The target is a carboxymuconolactone decarboxylase-like domain-containing protein from Pseudomonadota.

Target sequence: MQAEYRLTLPALTAEQAQPLSRSLLEEAEAKLGFVPNMYRVMANSPGLLDTYIHGYTRFREDSGFTPAEQEVVLLAVSRENGCSYCVAAHCFLADHMSKVPVDVTDAIRDGRPVADAKLAVLSAFSQTMVDSRGLPSRDDVAAFLGAGYSERHILEIILAIAVKTLSNYANHLFHTPVDDLFAARAWAG

Starting minibinder: NTVDLSKYDLTDEEEMADLIADMLQVMSNKELRLAVESIAEDMSEEDGEQLMKVYREVMQAYLN

Predicted complex (target, then binder):
């Protein structure tokens, strides 16, 4: 979904950015060979960009979730936040990189029951954390732990929610278009 | 670096995405960027440009 108001702030280059954002954009260029579009728009707020890059990196590298589980969490949070761009992107990644079955990713995207029991619990708990604003019931937590996850994983889902709020809301307000590569995985909301 | 390039039809955008996704799972982001650039240099200008476009799109998804 897109916000009614579209932000008019530019996608900054490193030369245009404040010192902290400049350093972060230069680091991204050196590492990746380009600067991601979202980093350029986030660079208008150095604190937002810095928090996003750091938090997202920690989740990807240190959460203890498998790559498939990472995509399920990120997709479920993004779907609940209504971010069409991130839903398309994470469905694409889940299909290609993590080998999450397409029927699982389609079910999460479309709000249908998930056939894989463990991933269903992970998806449902991630959605509950967003919907309840961090106030899951005892039964919700019991189901999550019973599926083999830990209380540490609950904290990692909080981290995922925080960083996805940064990207999901930025995409809503900048009206980020879905890339052509992801178009087959698009979601209307 | 165990990705076998002969397994991919590098004229097909979806298979380019599969290659990059497979490489991402076994390489750091910097190693991936350098490997993709090397592959693109050995292709026609048009195909190399398409591979670099797919690389950027995959990475935008991965970092988003």

All structures and binding outcomes here are computed predictions, not measurements.

## Design 1: R56->F

With R56->F, predicted binding deteriorated sharply versus the starting baseline. Both side chains, on binder helix 3, lay against target F34, so that contact doesn't explain the drop. Elsewhere, binder R33 left target L32 and moved its backbone-directed hydrogen bond from target A30 to G33, suggesting a shifted fit.

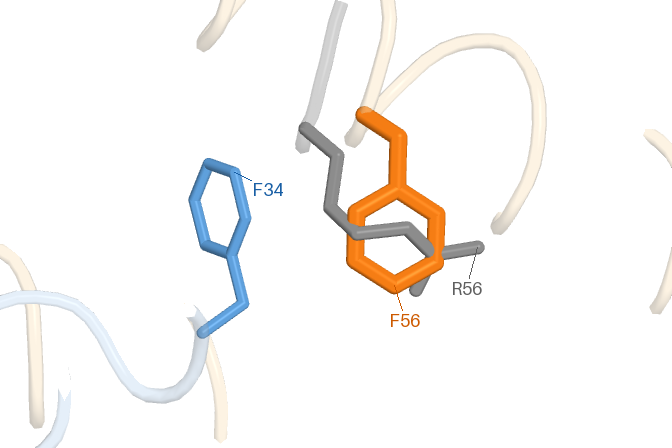
R56->F beside target F34, with the old side chain gray, the new one orange and the target blue. Here and below, any dashes link polar atoms that lie close in one sampled model; the text follows the consensus of the predictions, so the two can differ.

## Design 2: D18->E + L63->Y

With D18->E + L63->Y introduced, predicted affinity fell. On binder helix 1, E18 kept the hydrogen bond to target H96 and added a salt bridge to target K99. On helix 3, Y63 reached target Y39 as well as L32, but neighboring binder Y62 lost its backbone hydrogen bond to target R60. Neither change was kept.

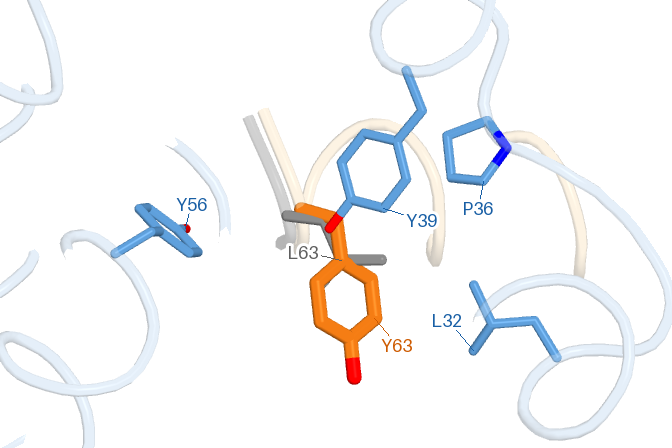
L63->Y with target L32, P36, Y39 and Y56.

## Design 3: R33->D

The R33->D variant was predicted to bind about as well as the baseline. This helix 2 position still touched target L32, but gave up target G33 and a hydrogen bond to the target's A30 backbone. Tolerance of a charge reversal suggests that the positive charge contributed little.

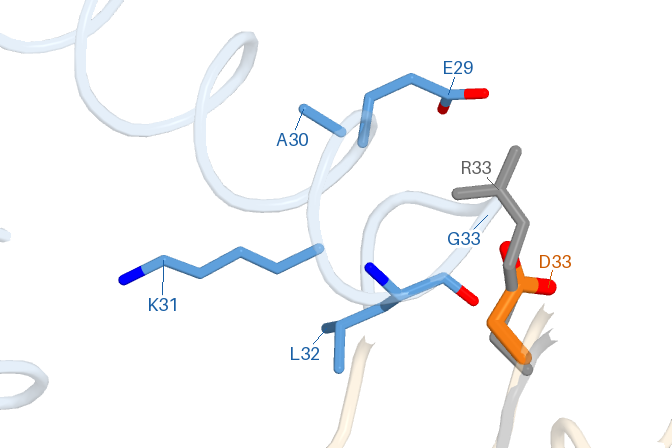
R33->D beside target residues E29 through G33.

## Design 4: D18->E

D18->E was made alone, and the computed outcome was essentially no difference. Aspartate had hydrogen-bonded to target H96, whereas glutamate only grazed it. This points to L63->Y as the likelier liability in design 2, perhaps because the larger ring disturbed the nearby backbone.

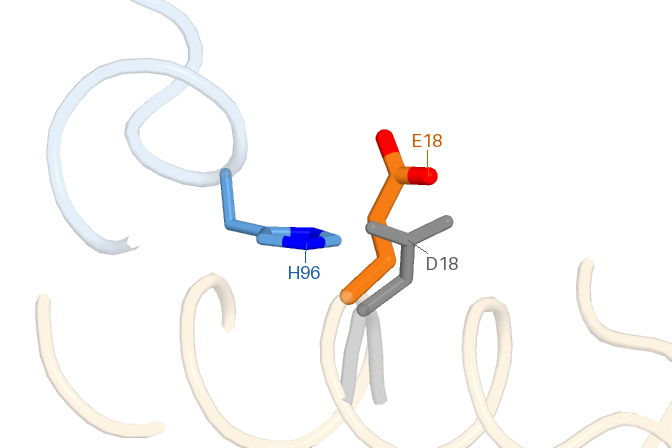
D18->E next to target H96.

## Design 5: D18->P

Take D18->P: it left modelled binding about the same. Proline replaced the hydrogen bond to target H96 with simple packing, and binder E13 lost touch with target L181. Proline often disrupts helices, but no clear penalty appeared here.

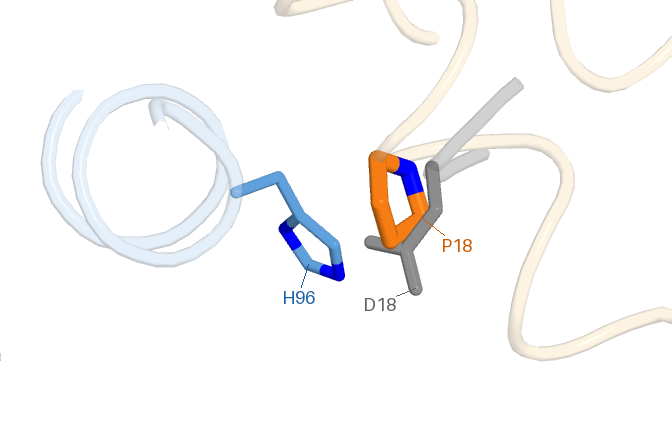
D18->P next to target H96.

## Design 6: D18->Y

After D18->Y, predicted binding held steady versus the baseline. Tyrosine rested against target H96 without the hydrogen bond, while the backbone of binder N64 gained one to target S167. Given how different the tolerated replacements were, the bond from binder D18 looked dispensable.

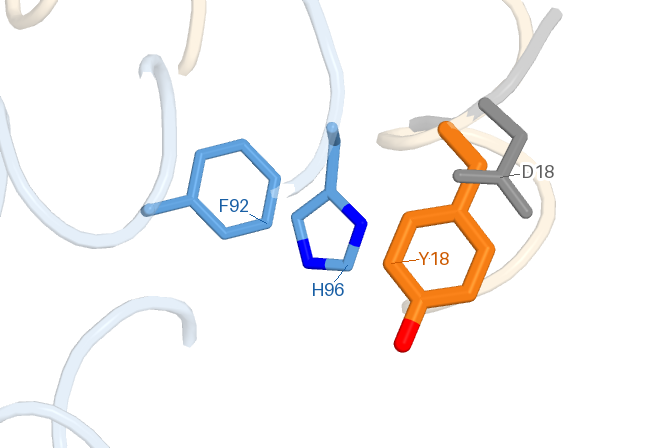
D18->Y with target F92 and H96.

## Design 7: D22->A + N64->M

With D22->A + N64->M introduced, expected affinity stayed level. On helix 1, D22 had only brushed target H96 and K99, and alanine made no lasting contact. At the binder's C-terminus, methionine kept the packing with target M38 and Y85, adding target C86 and a backbone hydrogen bond to target H90. Binder Y62 lost target L93, and the pair was not kept.

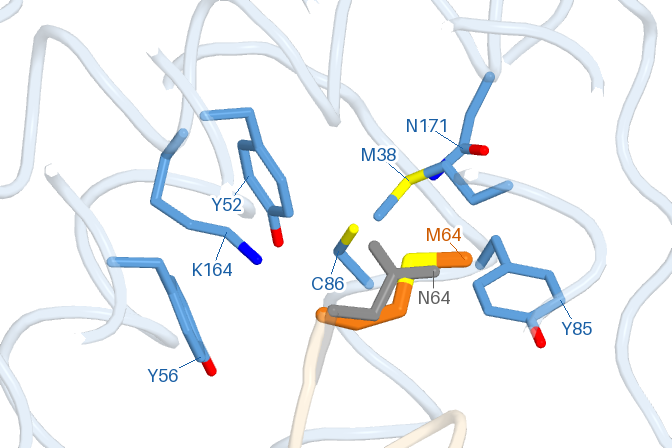
N64->M among target M38, Y52, Y56, Y85, C86, K164 and N171.

## Design 8: E13->D

The E13->D variant bound about equally well in the prediction. The shorter helix 1 side chain no longer reached target L181, and the backbone of binder N64 gained a hydrogen bond to target S167. The lost contact was probably peripheral.

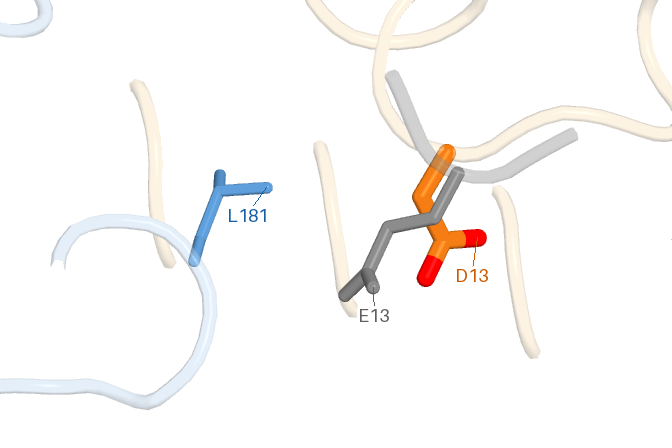
E13->D near target L181.

## Design 9: E57->Q + V58->F

Helix 3 received E57->Q + V58->F, and the predicted outcome was an improvement. Valine had touched only target F92, whereas phenylalanine spanned the target's hydrophobic F92, L93 and M97. Glutamine stayed against target L181, hydrogen-bonded to its backbone and reached target D179. Binder V54 also met L181, although binder Q25 and Y62 lost some packing.

The ring plausibly buried more nonpolar surface, and removing a negative charge may have suited the target's acidic D179 and D180. Neither change was tested alone, so the credit can't be divided. The pair became the new baseline.

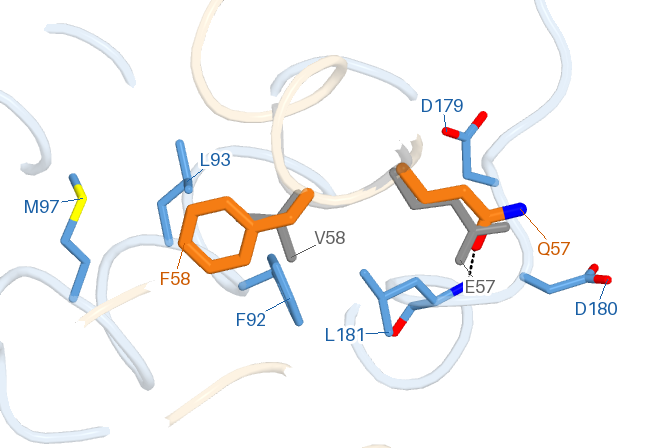
E57->Q + V58->F with target F92, L93, M97, D179, D180 and L181.

## Design 10: R56->F

Consider R56->F on this new baseline: it hurt predicted binding badly. Contact with target F34 again survived, and binder R33 shifted as in design 1. Binder Q25 also lost its hydrogen bond to the target's M97 backbone. Placing one aromatic ring against another apparently could not replace what arginine supplied.

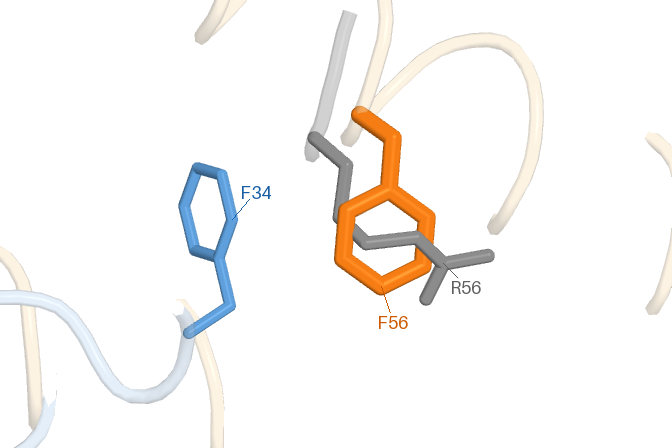
R56->F beside target F34.

## Design 11: R56->W + Q60->F

With R56->W + Q60->F, computed binding dropped far below the baseline. Tryptophan stayed against target F34. On the same helix, Q60 had hydrogen-bonded to target D179 and to both the side chain and backbone of target N37. Phenylalanine offered only packing, against target P36, N37, M38 and Y85.

Losing that polar network could be costly, but replacing binder R56 had already been damaging by itself, so the share due to Q60->F is unknown.

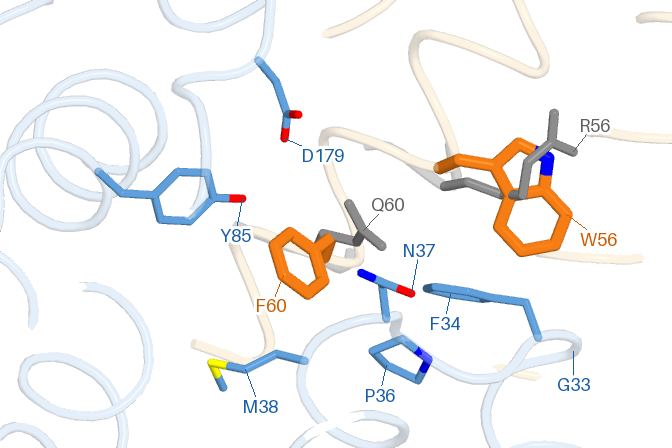
R56->W + Q60->F with target G33, F34, P36, N37, M38, Y85 and D179.

## Design 12: E14->D

With E14->D introduced, modelled affinity held steady. The shorter acid on helix 1 still touched target H96 but no longer hydrogen-bonded to it. As at binder position 18, a bond to this histidine seemed optional.

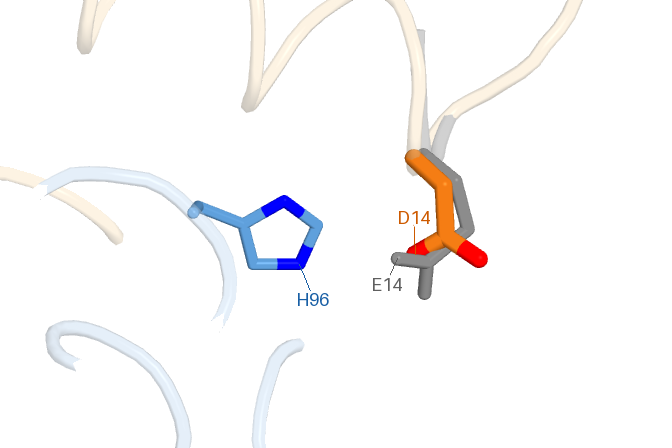
E14->D next to target H96.

## Design 13: R33->A

The R33->A variant was expected to bind about as well as the baseline. Alanine retained target L32 and lost the links to target A30 and G33. As in design 3, a backbone hydrogen bond formed between binder K30 and target K31, possibly compensating.

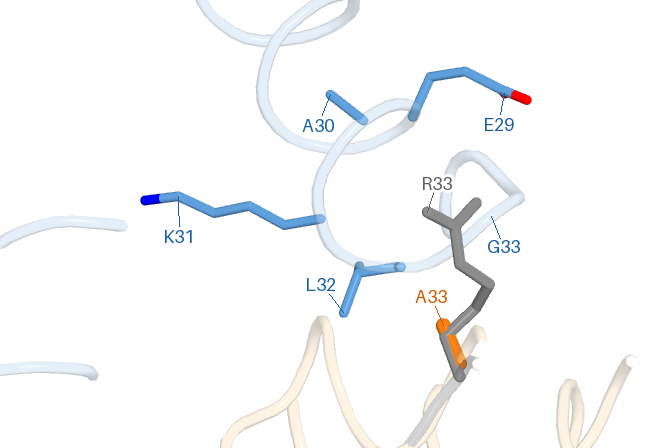
R33->A beside target residues E29 through G33.

## Design 14: R33->K

The next change was R33->K, and predicted binding was essentially unchanged. Lysine preserved the charge and the packing with target L32 and G33, losing only the hydrogen bond to target A30. Arginine stayed in the baseline, though it appeared replaceable.

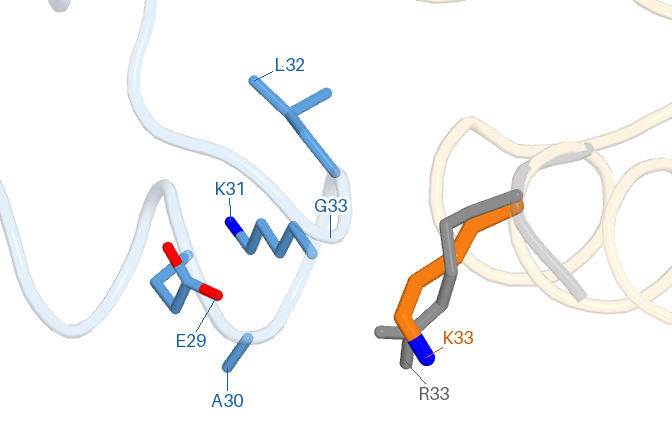
R33->K beside target residues E29 through G33.

## Design 15: A21->G

Now for A21->G: it helped predicted binding. Alanine on helix 1 had sat against target H96 and M97, which glycine hardly reached. Meanwhile, binder Q25 gained packing with target M97 and binder F58 with target H96, while binder E14 lost its packing there.

Glycine usually costs helix stability, but removing the methyl group may have let the surrounding side chains settle against the target helix. The change was carried forward.

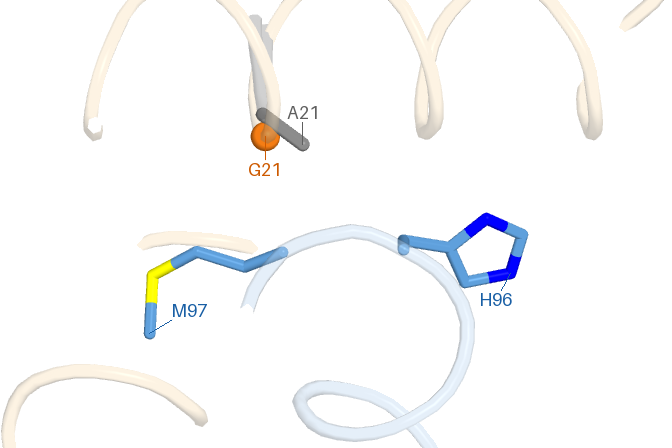
A21->G facing target H96 and M97.

## Design 16: E14->D

When E14->D was repeated, computed binding held steady versus the updated baseline. The hydrogen bond to target H96 gave way to packing, and binder F58 lost its contact with that histidine. That contact was therefore unlikely to be the main reason for the gain in design 15.

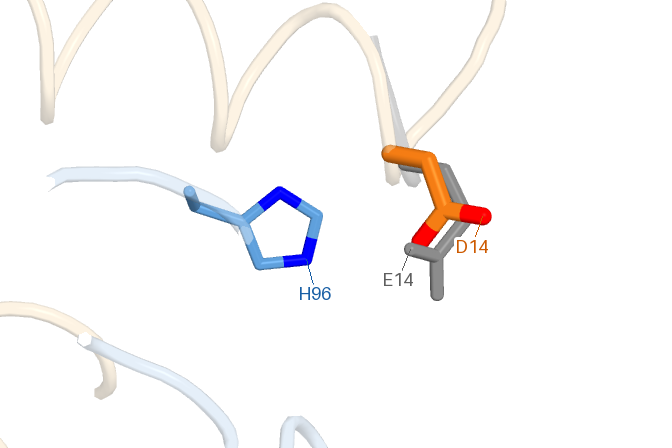
E14->D next to target H96.

## Design 17: N29->Q

With N29->Q introduced, predicted affinity rose. Asparagine on helix 2 had touched only target L32, while glutamine also lay against target K31. Its extra methylene probably supplied reach without adding charge. More distant shifts may have contributed too: binder Y62 regained target L93, and binder E14 packed against target H96 as binder F58 left it. This became the baseline.

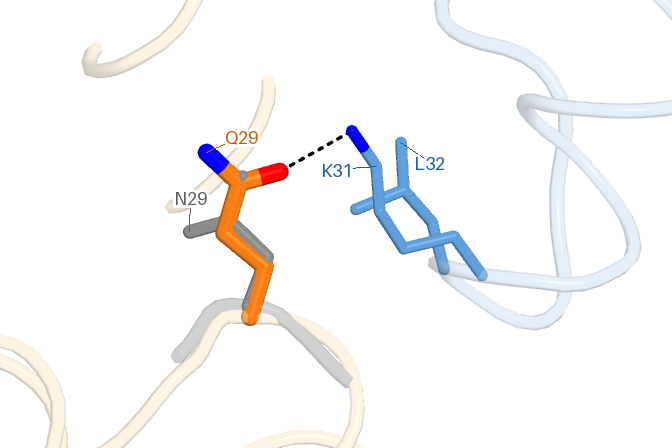
N29->Q with target K31 and L32.

## Design 18: R56->I

The R56->I variant was predicted to bind worse and was not kept. Isoleucine still met target F34, while binder N64 lost contact with target C86. Every replacement tried at binder position 56 was hydrophobic and uncharged, so arginine's charge or flexible length may matter, though the contacts don't establish why.

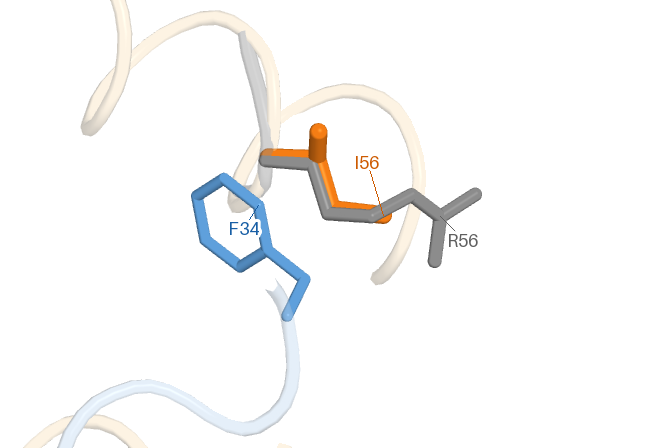
R56->I beside target F34.

## What the predictions favor

The best overall was design 17, which carried A21->G + N29->Q + E57->Q + V58->F. It was predicted to bind far better than the start, with a confidently modelled interface.

Final sequence: NTVDLSKYDLTDEEEMADLIGDMLQVMSQKELRLAVESIAEDMSEEDGEQLMKVYRQFMQAYLN

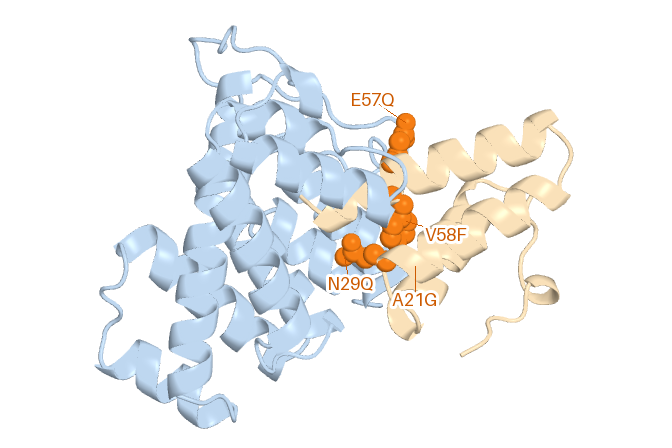
The final complex, with the target pale blue, the binder pale orange and side chains that differ from the start as orange spheres.

Binder helix 3 and the C-terminus carried much of the modelled interface. There, the predictions favor arginine at 56 beside target F34, and the combination of a neutral amide at 57 near target D179 and L181 with an aromatic ring at 58 against target F92 and L93. The best design also retained the hydrogen bonds of binder Q60 and the backbone bonds from binder residues 62 to 64. On the other helices, the predictions favor glycine at 21, opposite target H96 and M97, and the longer amide at 29, against target K31 and L32.

Binder positions 13, 14, 18 and 33 tolerated everything tried without benefit, as did 22 and 64 when changed together. The predictions argue most clearly against hydrophobic replacements at 56. Aromatic rings at 60 and 63 also deserve caution, although each was tested only alongside another change.